Researcher: The surface to be covered on this LTXXQ motif protein from Bacteroidota is helical, with greasy side chains set among charged ones. The binder is a 64-residue minibinder.

Target: MKRKLFILGLMIFTAMSLSAQLPKFMELSPEVRAKTHTEWMITTLKLNPNLSEKIYSINLQFAKEVEPVKSDEISKFKKIKIIRNADGERLKQFKTFMTPDQVETYIQKRKELFDEERKREKESAKN

Starting binder: DDDDDDDEDDAEFLRSLALDAARAIRRGDGDTDDVVMALRILSSPDGDDDLSDDLQKFLRFFFL

In silico complex, binder last:
Amino acid sequence: MKRKLFILGLMIFTAMSLSAQLPKFMELSPEVRAKTHTEWMITTLKLNPNLSEKIYSINLQFAKEVEPVKSDEISKFKKIKIIRNADGERLKQFKTFMTPDQVETYIQKRKELFDEERKREKESAKN
Amino acid sequence: DDDDDDDEDDAEFLRSLALDAARAIRRGDGDTDDVVMALRILSSPDGDDDLSDDLQKFLRFFFL
Repeated sequence: MKRKLFILGLMIFTAMSLSAQLPKFMELSPEVRAKTHTEWMITTLKLNPNLSEKIYSINLQFAKEVEPVKSDEISKFKKIKIIRNADGERLKQFKTFMTPDQVETYIQKRKELFDEERKREKESAKN
Repeated sequence: DDDDDDDEDDAEFLRSLALDAARAIRRGDGDTDDVVMALRILSSPDGDDDLSDDLQKFLRFFFL
């Protein structure tokens, strides 16, 4: 059992759960971010685990391409453009081996996570 | 160092983003769609502390 992976997964989960001092998720390495997203995709979409390395490579490319958004010297417009362009490339690569239904499910599941996080934050702000 | 070459790409990017947002709003997904959130962030004033938090939330959900 790899305790380092468990401890790292716990730290990411804790960061997603805490709303106060938001850990700077962008300070996690691109490798950790990509691994976390890959594991979520395989579990959520019930993908064949033998796709793990291919999906990880694609997610790692995305994680590296968005690294420049950490800089305070890049405008918010450029940050959004970098992210959307990188995600567009990621989806294009997924489409080479995922069915259209799988890609749509992936996008829908990401939206569900986003919507759940917004609901949690609105409930916290109320109180 | 030459910013002018990027201006036409940026304009096309904005137009594409606006079209995607309009489609999301017509579907009824406007408040939850990442494209509409991106436009909201871009419309906010620079230097807003809430903008930095919103941008980090956008990154967290979008590329995770």

Modeller: Each effect comes from assessing a predicted interface, so structures and outcomes alike are computed, not measured. Each step is compared with the reference, the best design so far. That is initially the starting binder, which has no reliable bound pose.

Researcher: Does the D29T/R60M variant outperform the reference in binding the target?

Modeller: No, it is predicted to underperform. The mutations remove charges from a binder loop and helix 3, but neither design settles into a credible pose, so contacts offer no explanation.

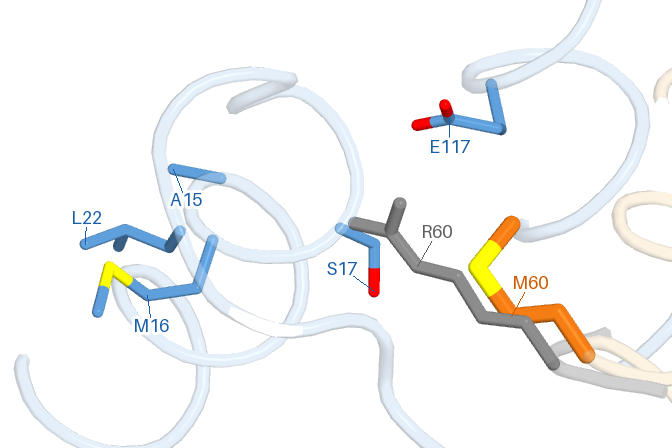
R60M near the target's Met16, Leu22 and Glu117, with old side chains gray, new ones orange and target residues blue. Dashes in these pictures mark polar contacts in a single prediction; the text counts only contacts that most of the models share.

Researcher: I only have budget for variants that improve binding. Does D10I/R60V/F61W qualify?

Modeller: It doesn't; predicted binding goes down. Helices 1 and 3 become more hydrophobic, yet the binder's placement remains uncertain.

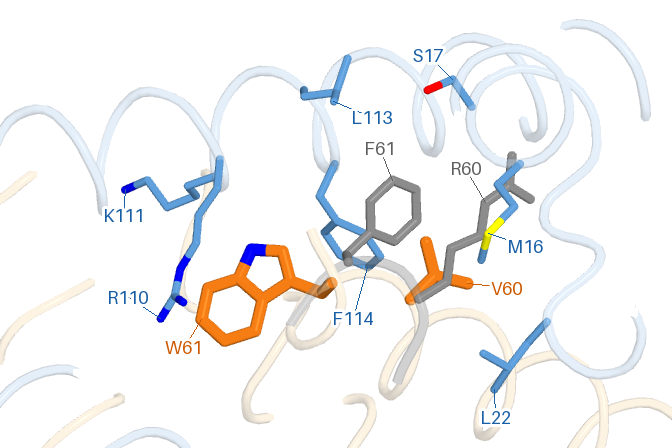
F61W and R60V with the target's Leu22, Arg110, Lys111 and Phe114.

Researcher: If the reference acquires F13Y/S44D/K57R, which direction does binding move?

Modeller: Downward, the prediction says. Helix 1 gains a hydroxyl, a loop gains an acid and helix 3 keeps its positive charge at 57. There is still no dependable pose to interpret.

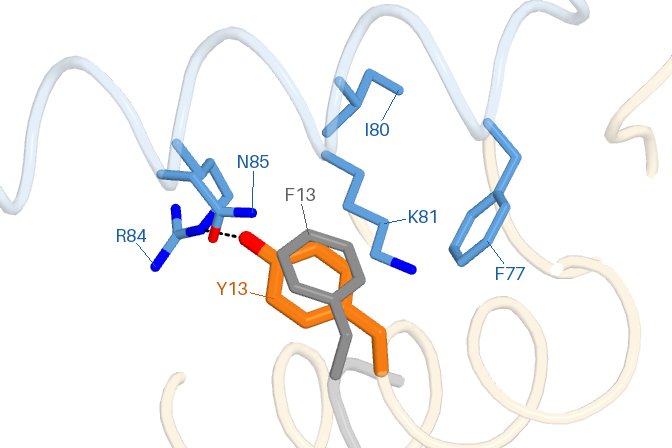
F13Y beside the target's Phe77, Ile80, Lys81 and Arg84.

Researcher: Does D20V/S44Q/L59Y weaken or strengthen binding?

Modeller: It weakens predicted binding. Helix 1 loses an acid, the loop side chain lengthens and helix 3 gains a ring, without a trustworthy pose to show why that hurts. The starting binder remains the reference.

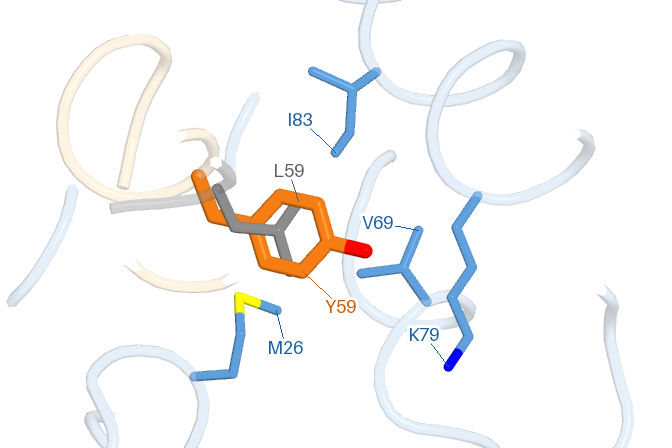
L59Y among the target's Met26, Val69, Lys79 and Ile83.

Researcher: Should I expect D20E/K57E/F58Y to leave binding intact, or change it?

Modeller: Expect a large change for the better. A defined pose appears where there was none. The binder's Glu20, in helix 1, forms a salt bridge with the target's Arg84. In helix 3, Glu57 pairs with the target's Arg118, and Tyr58 rests against its Ile80 and Ile83. Glutamate reaches farther than aspartate, and an acid suits a neighbouring arginine better than lysine does. Both may help, though the mutations share the credit. This becomes the reference.

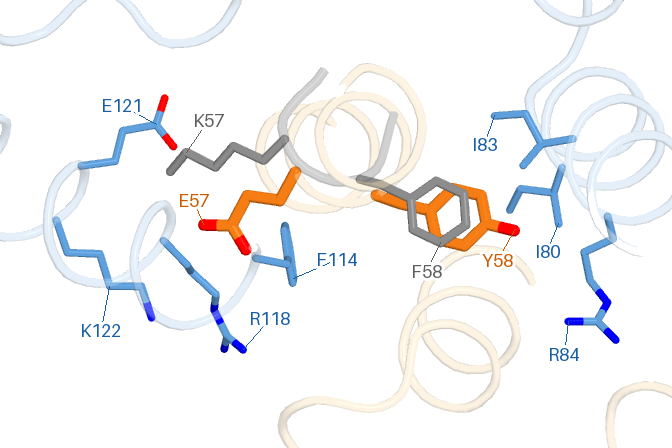
F58Y and K57E with the target's Ile80, Ile83, Arg84 and Arg118.

Researcher: Comment on whether D31Q/V35L favours or disfavours binding.

Modeller: It favours binding in the prediction, and both helix 2 mutations are kept. The binder's Asp31 only grazes the target's Arg118, whereas Gln31 lies against its Ile107, plausibly an easier neighbour for a longer, neutral side chain. Leu35, like valine, just brushes the target's Arg84. Elsewhere, binder Asp6 gains a salt bridge to target Lys78 and binder Arg60 reaches target Met26, while packing by the binder's Phe13, Met37 and Leu59 is partly lost. The gain can't be assigned to either mutation.

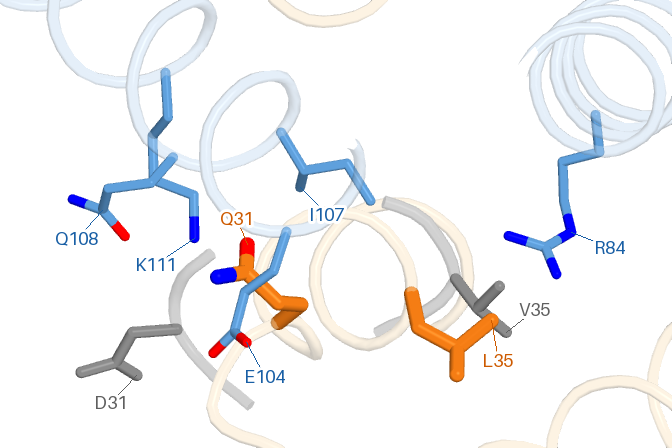
D31Q and V35L near the target's Arg84, Ile107 and Lys111, with the old binder laid onto the new pose.

Researcher: Would it be fair to say Q31F outperforms the reference?

Modeller: No, it is predicted to underperform badly. The binder's Gln31 sits against the target's Ile107, but with phenylalanine the whole pose becomes unreliable. A rigid ring may be too bulky for this spot, even beside a hydrophobic partner.

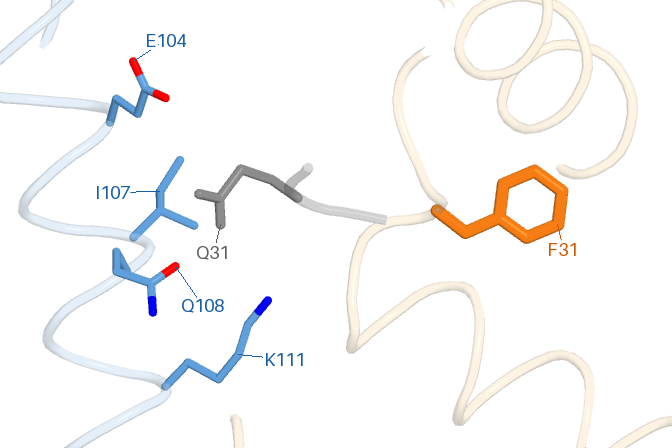
Q31F near the target's Glu104, Ile107, Gln108 and Lys111, with the variant laid onto the earlier design's pose.

Researcher: Does D33S/E57I earn a place in my budget?

Modeller: It doesn't; computed binding falls sharply. In binder helix 2, Asp33 gives up its salt bridge to the target's Lys111, and serine instead touches Phe114 and hydrogen-bonds to Asp115. Ile57 moves from the target's Arg118 to its Glu121, whose charge it cannot complement. The binder's Met37 and Leu59 gain packing while its Arg60, Phe61 and Leu64 lose some. I infer that the new contacts are poor substitutes for acids facing this basic stretch.

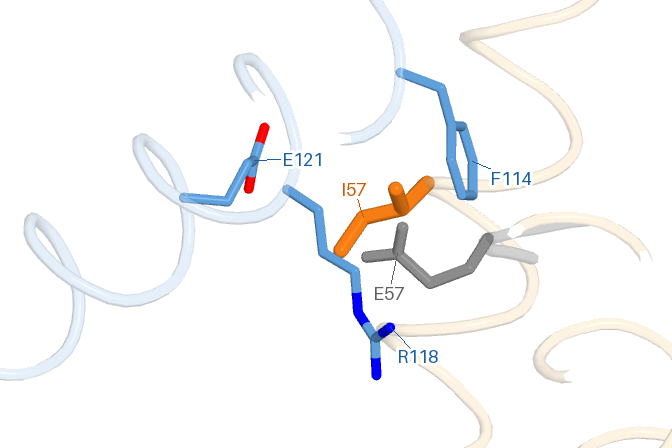
E57I with the target's Phe114, Arg118 and Glu121.

Researcher: Suppose the reference takes on Q31E/D46S. Which way does binding go?

Modeller: Downward, most likely, going by the model. The binder's Glu31 still meets the target's Ile107, but now brings a charge to it. In a binder loop, Asp46 pairs with the target's Lys76, whereas Ser46 finds no lasting partner. The bridge from binder Asp6 to target Lys78 also goes. Either mutation could be responsible.

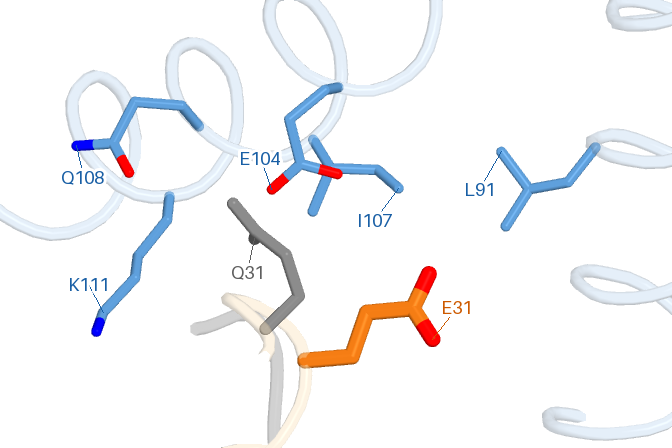
Q31E beside the target's Glu104, Ile107 and Lys111.

Researcher: Is binding weaker or stronger with L35Y?

Modeller: Weaker, as modelled. Where the binder's Leu35 hardly reaches the target's Arg84, tyrosine lies against it and makes a hydrogen bond, and binder Tyr58 bonds to it too. However, the binder's Gln31 leaves target Ile107, its Ala38 leaves Ile80, and its Asp6 leaves Lys78. The ring seems to gain local contacts by disturbing the wider fit.

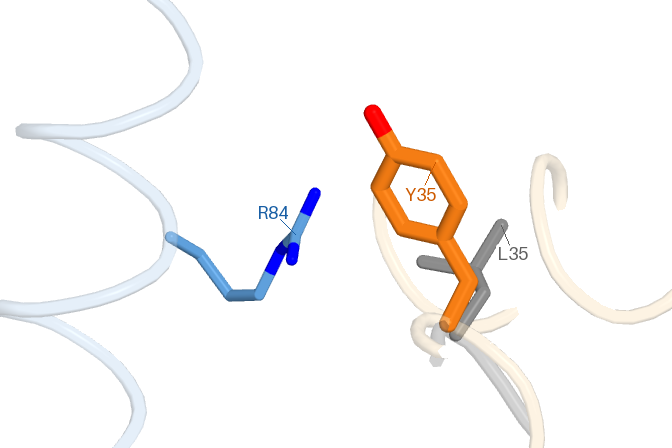
L35Y next to the target's Arg84.

Researcher: Will D10N leave binding as it is, or change it?

Modeller: It changes predicted binding for the better and is carried forward. In binder helix 1, both side chains lie against the target's Phe77, but aspartate's salt bridge to Lys81 becomes a hydrogen bond from asparagine. Binder Asp6 also loses its bridge to target Lys78. Those contacts don't explain the gain. Perhaps a neutral amide sits more comfortably by an aromatic ring, or eases repulsion within the binder's very acidic N-terminus.

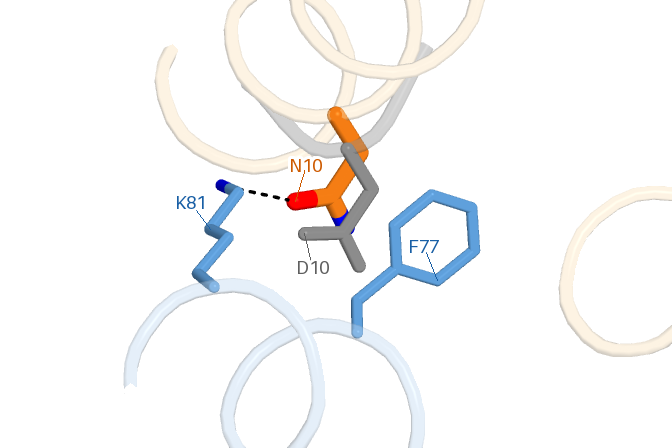
D10N with the target's Phe77 and Lys81.

Researcher: Does L42M/Y58L/L64F favour or disfavour binding?

Modeller: It strongly disfavours predicted binding, and no dependable pose survives. In the reference, binder Leu42 in helix 2 covers the target's Lys76, Phe77 and Ile80, while Tyr58 covers Ile80 and Ile83. The terminal Leu64 nestles among the target's Phe25, Leu113 and Phe114, with a backbone hydrogen bond to His37. The replacements are all hydrophobic, so shape probably matters, though I can't say at which position.

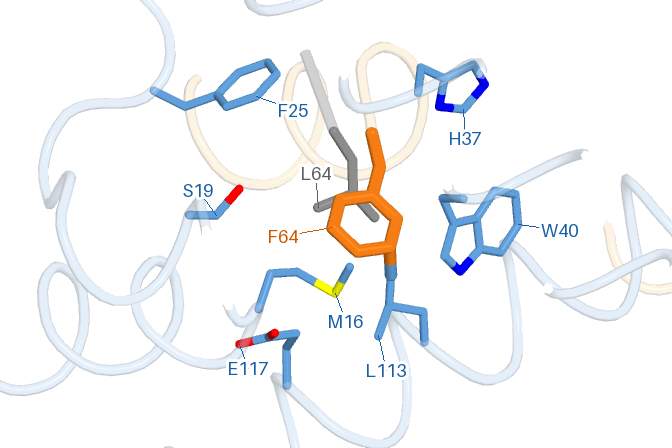
L64F with the target's Phe25, His37, Trp40 and Leu113.

Researcher: Can I say N10T/L59M/L64V beats the reference?

Modeller: No, it is predicted to fall far short. Binder Thr10 keeps the target's Phe77 but drops the hydrogen bond to Lys81. Met59, in helix 3, keeps target Val69 but loses Lys79 and Ile83. The shorter Val64 holds target His37 and Leu113 but no longer reaches Phe25 or Phe114. Binder Asp33 also ends up near the like-charged target Asp115. Despite some new contacts, including binder Asp34 with target Arg84, thinner hydrophobic packing is a likely cause.

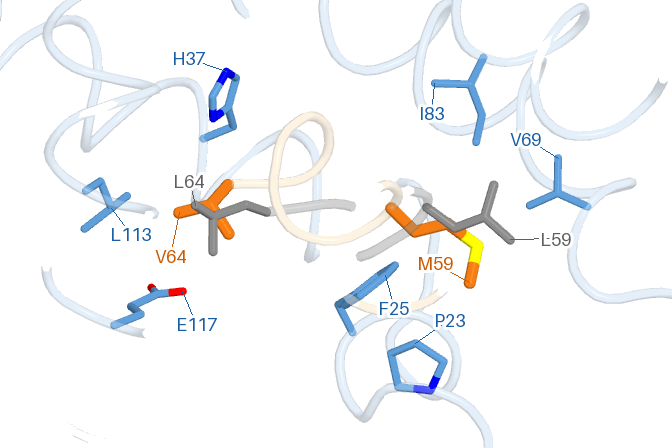
L64V and L59M with the target's Phe25, His37, Val69, Ile83 and Leu113.

Researcher: With funds only for improvements, does F13E qualify?

Modeller: It doesn't; expected binding drops. The binder's Phe13, in helix 1, covers the target's Ile80 and Lys81. Glutamate touches Phe77 and Lys81 and forms a salt bridge with Arg84, but leaves Ile80, and binder Asn10 loses its hydrogen bond. Covering that hydrophobic patch appears to be worth more than another charge pair.

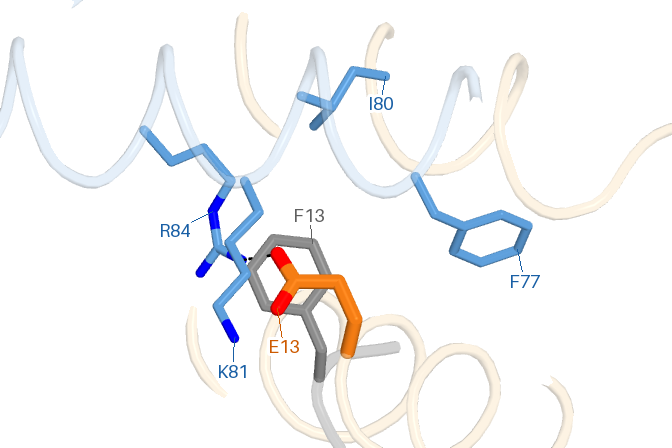
F13E among the target's Phe77, Ile80, Lys81 and Arg84.

Researcher: Where does binding move if the reference acquires G30P/L51M/F61S?

Modeller: Upward in the prediction, making this the new reference. The binder's loop residue Gly30 only skims the target's Ile107, while proline lies against Ile107 and Glu104 and may stiffen the turn. In helix 3, Met51 loses leucine's faint touch on target Lys76. Ser61 keeps target Phe114 but gives up phenylalanine's contacts with Arg110 and Lys111. Binder Leu55 now reaches target Lys76, and binder Leu64 reaches target Leu22. The smaller serine might let the helix settle closer, but no mutation is tested separately.

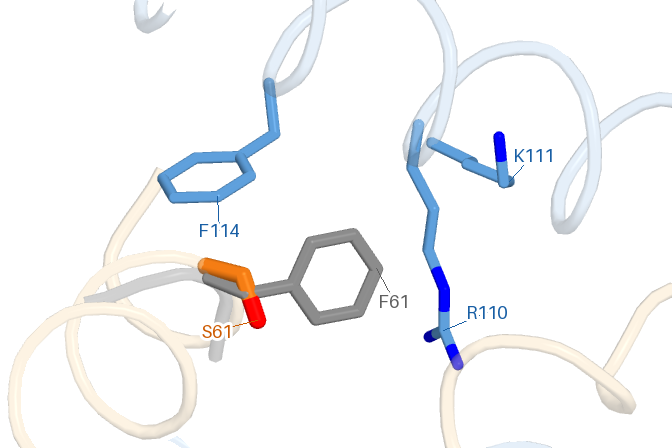
F61S with the target's Arg110, Lys111 and Phe114.

Researcher: Does F62I strengthen binding or weaken it?

Modeller: It greatly weakens modelled binding. The binder's Phe62, in helix 3, lies against the target's own Phe62, Ile83 and Asp87, and isoleucine no longer reaches Asp87. Binder Leu59 shifts from target Lys79 to Met26, and binder Phe63 loses target Lys70. A short, branched side chain probably cannot fill the ring's space, which unsettles its neighbours.

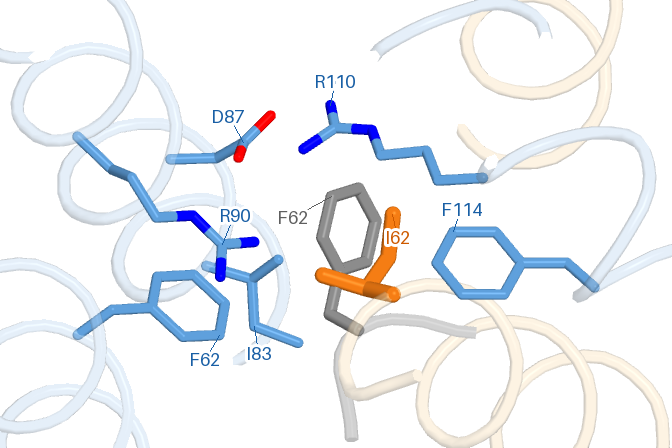
F62I with the target's Phe62, Ile83 and Asp87.

Researcher: Should I expect binding to stay the same with D33E/Q56V/L64G, or change?

Modeller: Expect it to become much worse. Binder Glu33 still touches the target's Lys111, but loses aspartate's salt bridge and approaches the like-charged Asp115. Val56, in helix 3, meets target Leu22, where glutamine has no stable partner. Gly64 merely skims target Phe25 and His37, abandoning Leu22, Leu113 and Phe114. Binder Phe63 trades target Lys70 for Phe25, and binder Phe62 parts from target Phe62. The vacated pocket and the charge repulsion could both contribute.

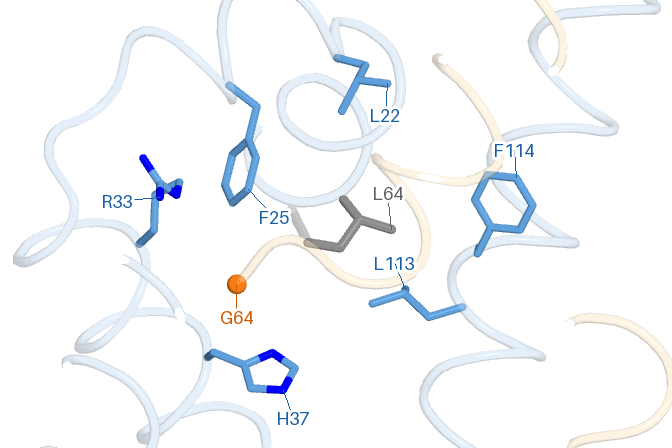
L64G with the target's Leu22, Phe25, His37, Leu113 and Phe114.

Researcher: Which design comes out best, and what does this target want?

Modeller: The best carries D10N/D20E/G30P/D31Q/V35L/L51M/K57E/F58Y/F61S. It has a confidently modelled interface and is predicted to bind far better than the start.

Final binder: DDDDDDDEDNAEFLRSLALEAARAIRRGDPQTDDLVMALRILSSPDGDDDMSDDLQEYLRSFFL

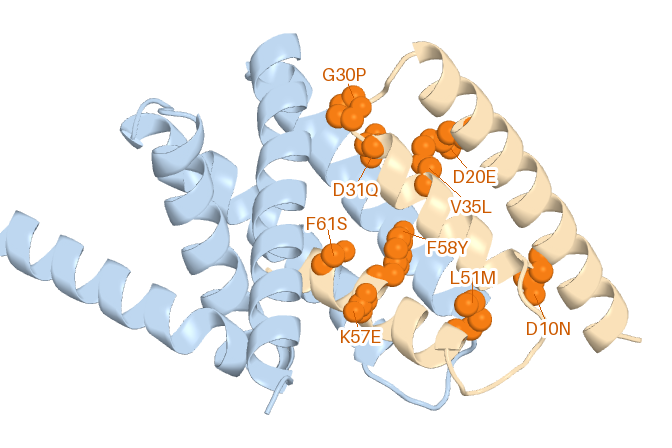
The whole final complex, with the target pale blue, the binder pale orange and side chains that differ from the start as orange spheres.

Modeller: The predictions favour a closely fitted hydrophobic centre. The binder's Phe13, Leu42, Leu55, Tyr58 and Leu59 cover the target's Ile80 and Ile83 region. At the binder's C-terminus, Phe62 meets target Phe62, Phe63 spans target Met26, Val66 and Val69, and Leu64 sits between target Phe25, Leu113 and Phe114. Single mutations support rings at 13 and 62. Every variant replacing Leu64 fares much worse, though always alongside other mutations.

Around that centre, the predictions favour binder acids facing target bases: Glu20 with Arg84, Asp33 with Lys111 and Glu57 with Arg118. Binder Arg60 supplies the reverse pairing with target Glu121. Neutral side chains appear to suit the hydrophobic edges, with binder Asn10 by target Phe77, and binder Pro30 and Gln31 by target Ile107.

They argue against large rings at binder positions 31 and 35, removing the acids at 33 and 57 together, and giving up hydrophobic cover to gain a salt bridge.